The target is SigK, an ECF-family sigma factor, one of the proteins that direct bacterial RNA polymerase to promoters. The site is a mostly helical patch near its N-terminus, mixing hydrophobic and polar side chains.

Target sequence: MSEAIEHSEKLLVSELKNGNEKAFRQLFDLYYQDIYGYSVSLLKSKEAAEENVQDVFMKVWQHRENLNLEQSFKAYIFTIARNQAFNCLNKAANDILLKEEIFYESQKSHEYGDYLIREADCKKLRKQAMKQLPPKRKQIFKMSRKKGMSYEEISQELGISINTVRNQMSKALESMRVFFQVHDEII

Starting nanobody: QVQLQESGGGLVQAGGSLRLSCAASGSTSRFVLMGWYRQAPGKQRELLASIYTLGVSVYADSVKDRFTISRDNAKNTVYLQINSLKPEDTAVYYCNSVLRLGRGNFADYWGQGTQVTVSS

Predicted complex (target, then binder):
């Protein structure tokens, strides 16, 4: 436990609030690895995590004048990281969900402010999730979710039983749920 | 084993100056933060100034215009130039250094302190 970090950081965050770019770079340097590790644990993708970290610190800079010096800066940036990761996961899940399917926690992320996630970051997350599926399962999943085909239509087009289609979709959704599942590691 | 050794304290007349030094040994990693605190009798220890790895310095408002912190990373040494000294500056001055242990964890190390006495 470092008392010195807490005391010194309050003063450093005050400099950041006043627009000091060197203070910003120092806080980035101090916390980059922590936010990256947290983002990987939530997003299961190094590429998505890298972009999440950049977005966290961009938001910190953009909203620096509203920083509350009486609250933990560390807790603040981890909250932004979590909210943005949840928003990405929610967007990705909505793109590939069945009607009764993946249960999601997105309502909590609305409490922590603006999470304008860049669409390119979410596209990368969706691509990584799709890479986890075996080729036949991926094909069926795309036919259902991207092309909007019913299970009956897929069964007819591929020449397989409707039960096989349902089984493959069930396994695809399970794989997506596991991929998008997050750890609740709160600072 | 990390050890911090302060030097440069002593007796000085009001309006005078001192330069405090603190050499850190026993670490192969660079300290993420080095700083100076002081404690007067019967009072709590207070932060005066800190300096980060990238050279960014922060100061308590009470000393901002009179004290200057600097750091020599090659020597693992931190300095505090204290100018325009007042009797109220009389205290034991402590060096602090911080290492990162891992994700979100830090370790503090403290020197033994050096006495600064400002006479009127």
């Amino acid at each position: 436990m470092s008392e010195a970090i807490e005391h010194s950081e309050k003063l450093l965050v005050s400099e950041l609030k006043n627009g000091n770019e060197k203070a910003f770079r120092q806080l980035f340097d101090l916390y980059y690895q922590d936010i990256y590790g947290y983002s990987v644990s939530l997003l299961k993708s190094k590429e998505a995590a890298e972009e999440n970290v950049q977005d966290v610190f961009m938001k910190v800079w953009q909203h620096r004048e509203n920083l509350n010096l009486e609250q933990s800066f560390k807790a603040y940036i981890f909250t932004i990281a979590r909210n943005q990761a949840f928003n990405c996961l929610n967007k990705a899940a909505n793109d590939i969900l069945l009607k009764e399917e993946i249960f999601y926690e997105s309502q909590k992320s609305h409490e922590y402010g603006d999470y304008l996630i860049r669409e390119a970051d979410c596209k990368k997350l969706r691509k990584q999730a799709m890479k986890q599926l075996p080729p036949k399962r991926k094909q069926i999943f795309k036919m259902s979710r991207k092309k909007g085909m019913s299970y009956e239509e897929i069964s007819q087009e591929l020449g397989i039983s409707i039960n096989t289609v349902r089984n493959q979709m069930s396994k695809a959704l399970e794989s997506m749920r596991v991929f998008f599942q997050v750890h609740d590691e709160i600072i | 084993q990390v050890q911090l050794q302060e030097s440069g304290g002593g007796l000085v007349q009001a309006g005078g100056s001192l330069r405090l030094s603190c050499a850190a040994s026993g670490s192969t990693s660079r300290f993420v933060l080095m700083g100076w605190y002081r404690q007067a009798p019967g009072k709590q220890r207070e932060l005066l100034a800190s300096i980060y790895t990238l050279g960014v310095s922060v100061y308590a408002d009470s000393v901002k215009d009179r004290f200057t912190i600097s750091r020599d990373n090659a020597k693992n040494t931190v300095y505090l130039q204290i100018n325009s000294l007042k009797p109220e500056d009389t205290a034991v001055y402590y060096c602090n250094s911080v290492l990162r242990l891992g994700r979100g964890n830090f370790a503090d190390y403290w020197g033994q302190g050096t006495q600064v006495t400002v006479s009127s």

Every structure and outcome here is computed, with no experiment behind it. Residues are numbered sequentially along each chain, not by an antibody scheme.

At the start, the nanobody's CDR2 loop lies against target L11, L12 and Q26, while CDR3 reaches target I5, L30 and D34. Each trial alters the reference, meaning the best design so far.

## Trial 1: positions 53 and 59

With T to N at position 53 and Y to R at position 59, predicted affinity increases. T53 only grazes target Q26, whereas N53 hydrogen bonds to both Q26 and D29, plausibly because its amide reaches farther. Position 59 just brushes target L11 either way. Both replacements enter the reference.

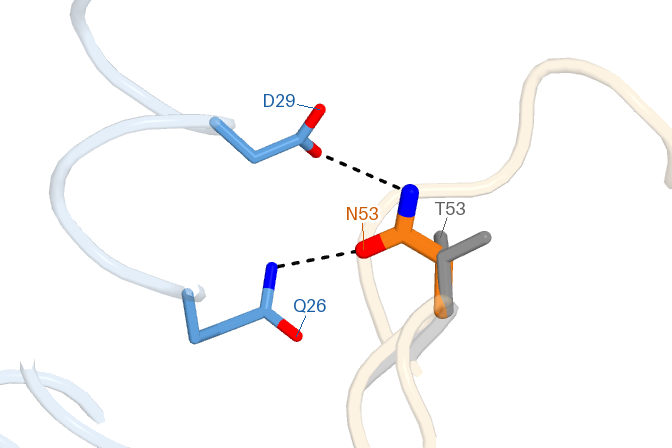
T to N at position 53 beside target Q26 and D29, with the old side chain gray, the new one orange and target residues blue. In every panel, a dashed line is a polar contact in that particular model; the text goes by what most predictions agree on, which may be fewer bonds.

## Trial 2: positions 50 and 106

S to R at position 50 and F to Y at position 106 are predicted to destabilize the complex severely. No reliable binding arrangement emerges. In the reference, S50 sits near target S8 and F106 rests on target I5 and L30. Arginine may be too large for its spot, though either replacement could be responsible.

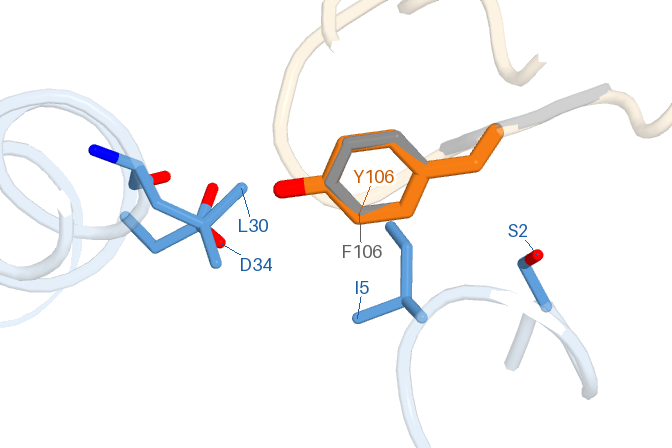
F to Y at position 106, overlaid near target S2, I5, L30 and D34.

## Trial 3: positions 32 and 54

The design with V to E at position 32 and L to T at position 54 comes out behind in the prediction. Like V32, E32 makes only glancing contact. T54 hydrogen bonds to target Q26 but gives up leucine's packing on Q26 and D29. Binder N53 also loses its hydrogen bonds, and a new salt bridge from binder K64 to target E15 apparently cannot compensate.

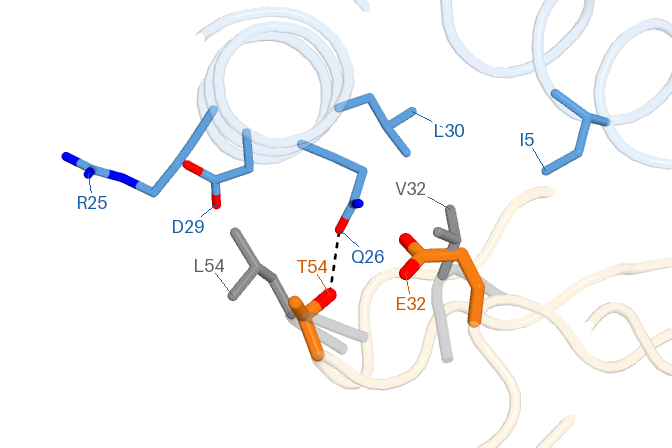
The replacements at positions 32 and 54 near target I5, Q26, D29 and L30.

## Trial 4: positions 33 and 104

Predicted affinity decreases sharply with L to Y at position 33 and G to H at position 104. Originally, L33 packs against target I5 and S8, and G104's backbone bonds to target D34. Now the nanobody docks differently, with Y33 on target R145 and H104 at target S170. The larger side chains may not fit the original site.

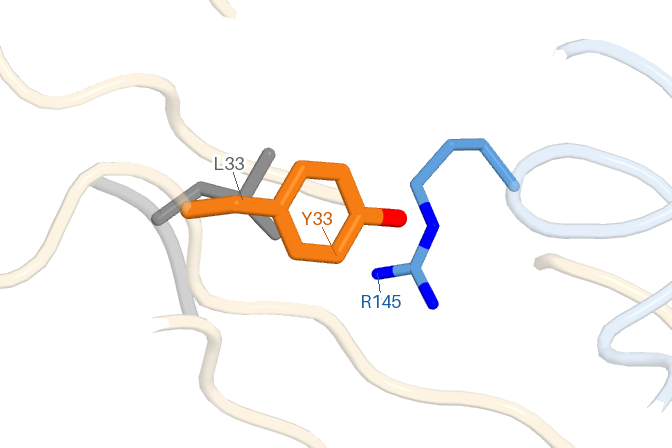
An overlay of L to Y at position 33 beside target R145.

## Trial 5: positions 100 and 104

R to L at position 100 and G to F at position 104 are expected to hurt badly, leaving the docking uncertain. Leucine cannot reproduce R100's salt bridge to target D34 or its hydrogen bond to the target L30 backbone. Losing the flexible glycine may add to the cost.

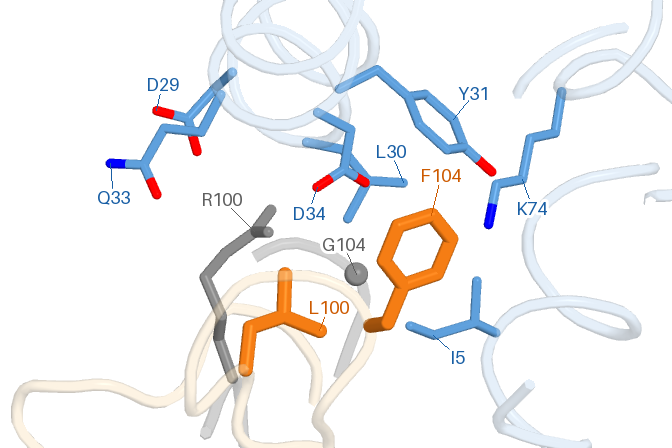
The replacements at positions 100 and 104, overlaid near target L30, Q33 and D34.

## Trial 6: positions 33, 54 and 56

Combining L to S at position 33, L to D at position 54 and V to L at position 56 puts the design far behind in the prediction. L56 adds packing on target Q26, but S33 scarcely reaches target I5, and D54 retains only a faint contact with Q26. Binder N53's hydrogen bonds vanish too. Aspartate may be unwelcome so near target D29.

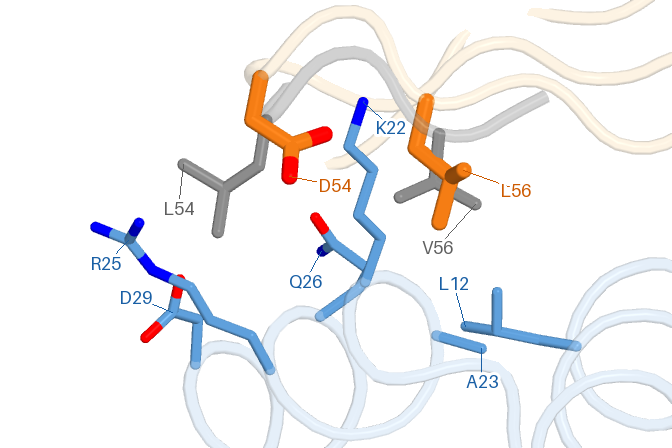
The replacements at positions 54 and 56 near target K22, Q26 and D29.

## Trial 7: positions 54 and 98

L to R at position 54 and V to H at position 98 are predicted to destabilize the complex substantially. R54 gains a salt bridge to target D29, and H98 extends valine's contact with target I5 to A4. However, R54 also approaches the positive target R25, and binder N53 loses its bond to D29. Repulsion and competition may outweigh the gains.

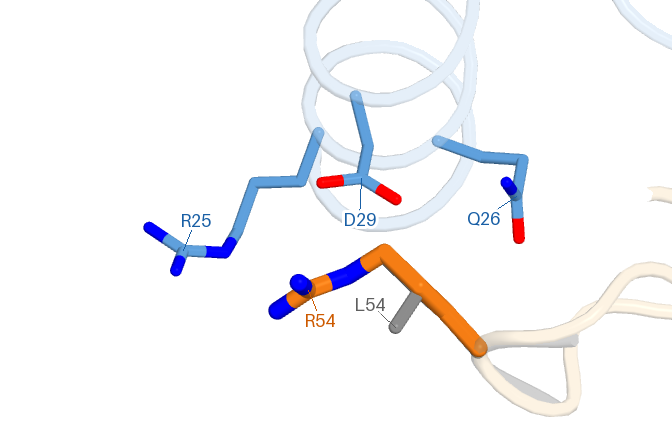
L to R at position 54 beside target R25, Q26 and D29.

## Trial 8: positions 58 and 106

After V to Y at position 58 and F to T at position 106, predicted affinity decreases steeply, with no dependable placement. Both alter hydrophobic contacts: V58 with target L11 and L12, and F106 with target I5 and L30. Tyrosine may crowd the first patch while threonine underfills the second.

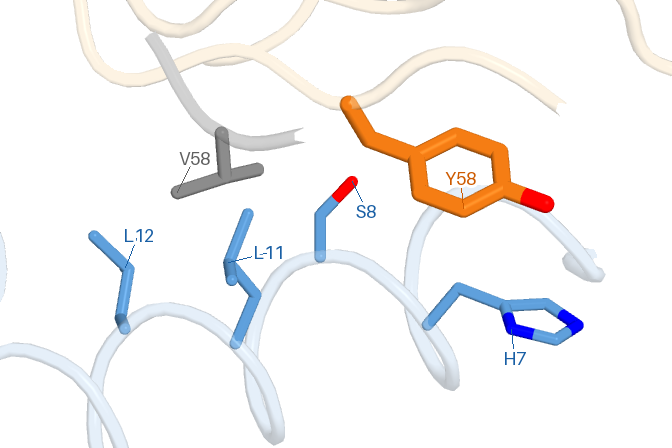
V to Y at position 58 near target H7, S8, L11 and L12.

## Trial 9: positions 55 and 103

G to Y at position 55 and R to S at position 103 are expected to hurt considerably. The nanobody relocates, with Y55 against target R82 and Q107 and S103 making no lasting contact. G55 lies close to target Q26 in the reference, so that spot may lack room for a ring.

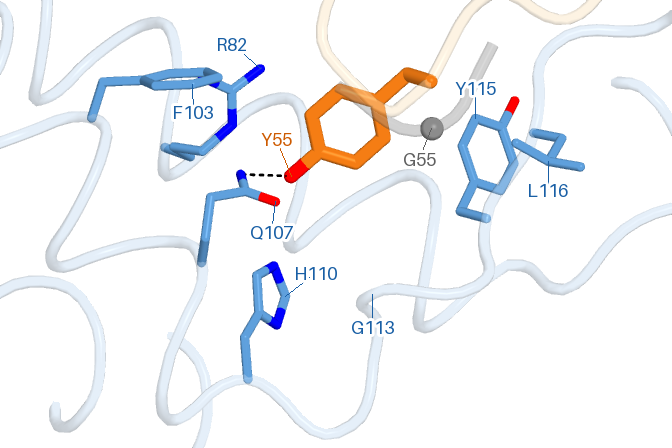
An overlay of G to Y at position 55 near target R82 and Q107.

## Trial 10: positions 52, 103 and 108

The variant with Y to R at position 52, R to F at position 103 and D to I at position 108 comes out far behind in the prediction. Its docking is unresolved. It gives up Y52's ring against target L12 and Q26, and D108's hydrogen bond to target S2. Either loss probably matters more than R103's marginal contacts.

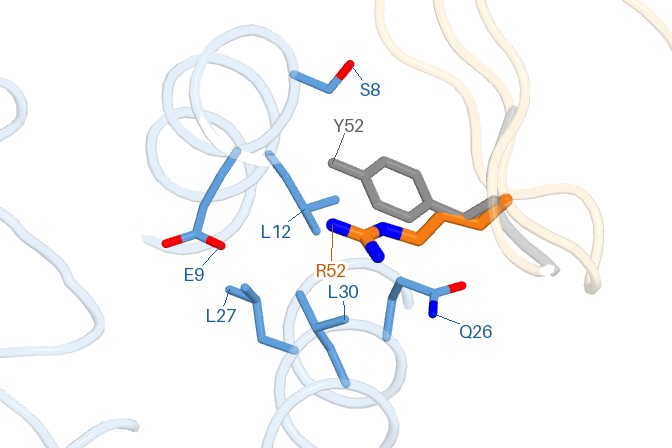
Y to R at position 52, overlaid near target S8, L12, Q26 and L30.

## Trial 11: positions 54 and 100

L to K at position 54 and R to S at position 100 are predicted to destabilize the complex greatly, and no convincing arrangement appears. Lysine would bring positive charge toward target R25, while serine seems too short for arginine's bonds to target L30 and D34.

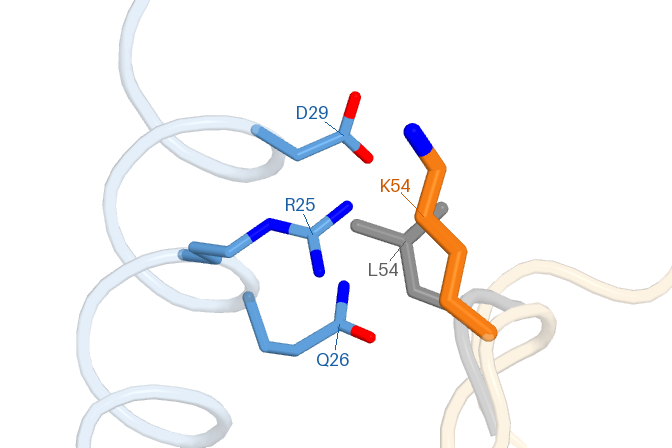
L to K at position 54, overlaid near target R25, Q26 and D29.

## Trial 12: positions 59, 103 and 106

R to Y at position 59, R to V at position 103 and F to Y at position 106 are expected to help. V103 packs against target D34, which arginine only skims. Y106 keeps the ring's contact with target I5 and trades L30 for S2, while binder G104 loses its bond to D34. All three enter the reference. In hindsight, R59 looks dispensable, and R50 becomes the likelier problem in trial 2.

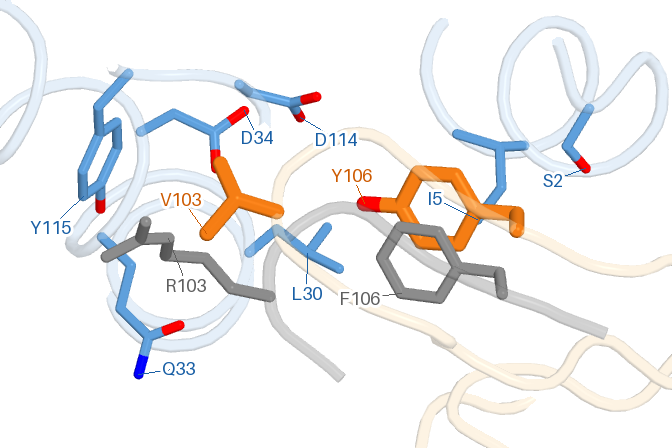
The replacements at positions 103 and 106 near target S2, I5, Q33 and D34.

## Trial 13: positions 52, 103 and 105

With Y to W at position 52, V to P at position 103 and N to L at position 105, predicted affinity is essentially unchanged. W52 covers more surface, including target I5, but loses tyrosine's bonds to the backbone of target S8 and E9. P103 loosens the contact with target D34, and position 105 stays unengaged. Gains and losses may cancel, and the reference stands.

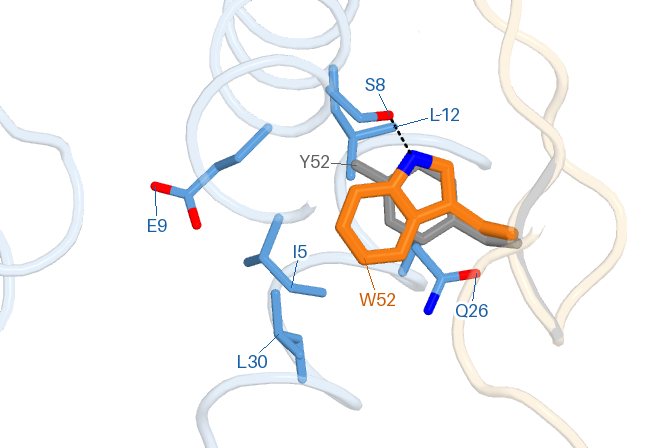
Y to W at position 52 among target I5, S8, L12, Q26 and L30.

## Trial 14: positions 54 and 58

Predicted affinity decreases markedly with L to I at position 54 and V to F at position 58. The nanobody cannot be placed reliably. Both replacements stay hydrophobic, so shape may be the issue: isoleucine branches earlier than the leucine on target Q26 and D29, and phenylalanine is much bulkier than the valine on target L11 and L12.

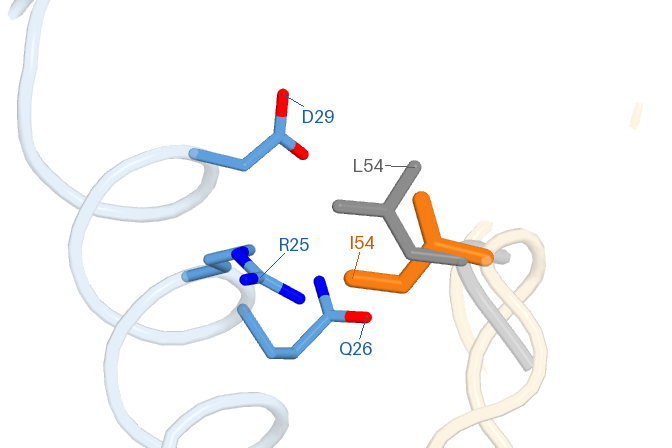
L to I at position 54, overlaid near target R25, Q26 and D29.

## Trial 15: positions 52 and 96

Y to M at position 52 and N to H at position 96 leave the design far behind in the prediction, without a trustworthy docking. Methionine lacks the ring that covers target L12, Q26 and L30, and the hydroxyl for bonding to target S8. N96 lightly touches target A4, so histidine's role is unclear.

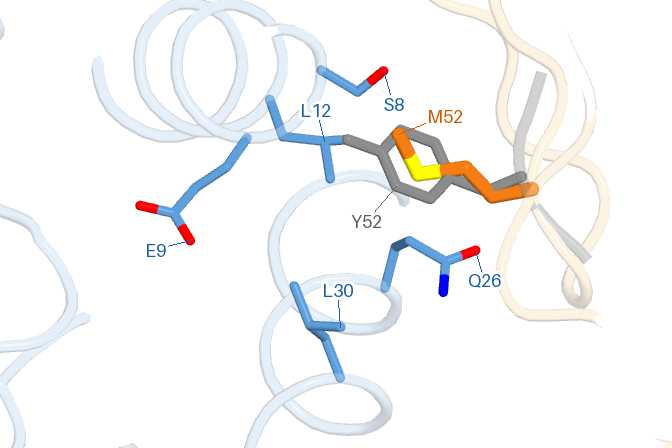
Y to M at position 52 near target S8, L12, Q26 and L30.

## Trial 16: positions 100, 103 and 106

R to S at position 100, V to L at position 103 and Y to L at position 106 are expected to hurt greatly. The nanobody shifts as CDR3 loosens. S100 loses arginine's hold on target L30, L103 only grazes target D34, and L106 keeps target I5 but drops S2.

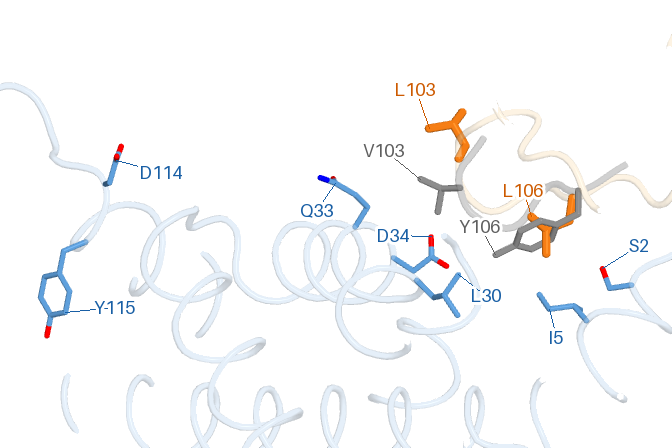
The replacements at positions 103 and 106 near target S2, I5 and D34.

## Trial 17: positions 32 and 52

V to Y at position 32 and Y to W at position 52 are predicted to stabilize the complex. Where valine hardly reaches, Y32 packs on target I5 and L30 and hydrogen bonds to Q26, D29 and the L30 backbone. W52 again adds contact with I5, and binder K64 and R100 gain salt bridges to target E15 and D29, respectively. Trial 13 hints that Y32 matters more, though neither replacement is tested alone. Both enter the reference.

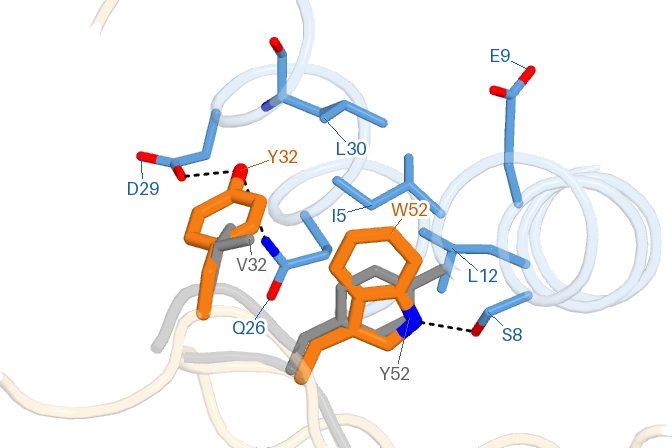
The replacements at positions 32 and 52 among target I5, S8, Q26, D29 and L30.

## Trial 18: positions 54, 59 and 108

With L to D at position 54, Y to E at position 59 and D to R at position 108, predicted affinity decreases drastically. No credible arrangement remains. Aspartate would put negative charge beside target D29 in place of leucine's packing, and arginine may disrupt D108's hydrogen bond to target S2. Y59 has little contact to lose.

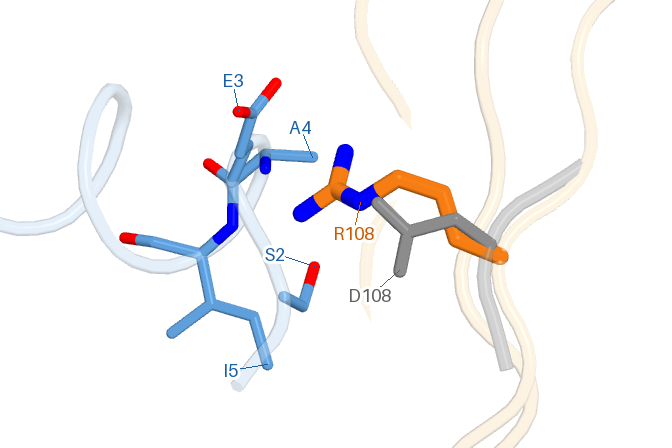
D to R at position 108, overlaid near target S2, E3, A4 and I5.

## What the target wants

The best design comes from trial 17. It differs from the start at Y32, W52, N53, V103 and Y106, and comes out far ahead in the prediction, with a confidently modelled interface.

Final nanobody: QVQLQESGGGLVQAGGSLRLSCAASGSTSRFYLMGWYRQAPGKQRELLASIWNLGVSVYADSVKDRFTISRDNAKNTVYLQINSLKPEDTAVYYCNSVLRLGVGNYADYWGQGTQVTVSS

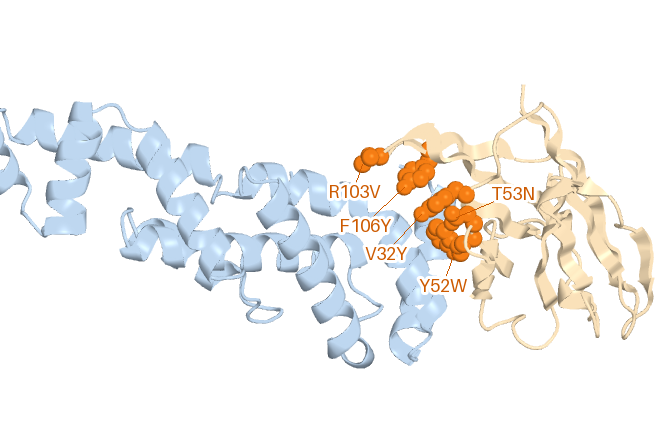
The final complex, with the target pale blue, the nanobody pale orange and side chains that differ from the start as orange spheres.

Because replacements always come in groups, these preferences are inferences. The predictions favor aromatic rings at binder positions 32, 52 and 106 around target I5, with the first two also covering L30 and forming hydrogen bonds. They favor polar partners for the target's polar residues: N53 for Q26, R100 for D29 and the L30 backbone, and D108 for S2. Moderately sized hydrophobic side chains complete the fit, with L33 on target I5 and S8, L54 on Q26 and D29, V58 on L11 and L12, and V103 on D34.

The predictions disfavor designs with extra bulk at binder positions 50, 55, 58 or 104, no ring at 52 or 106, or no arginine at 100. Every variant that replaces L54 falls behind, and charge of either sign looks especially risky there, between target R25 and D29.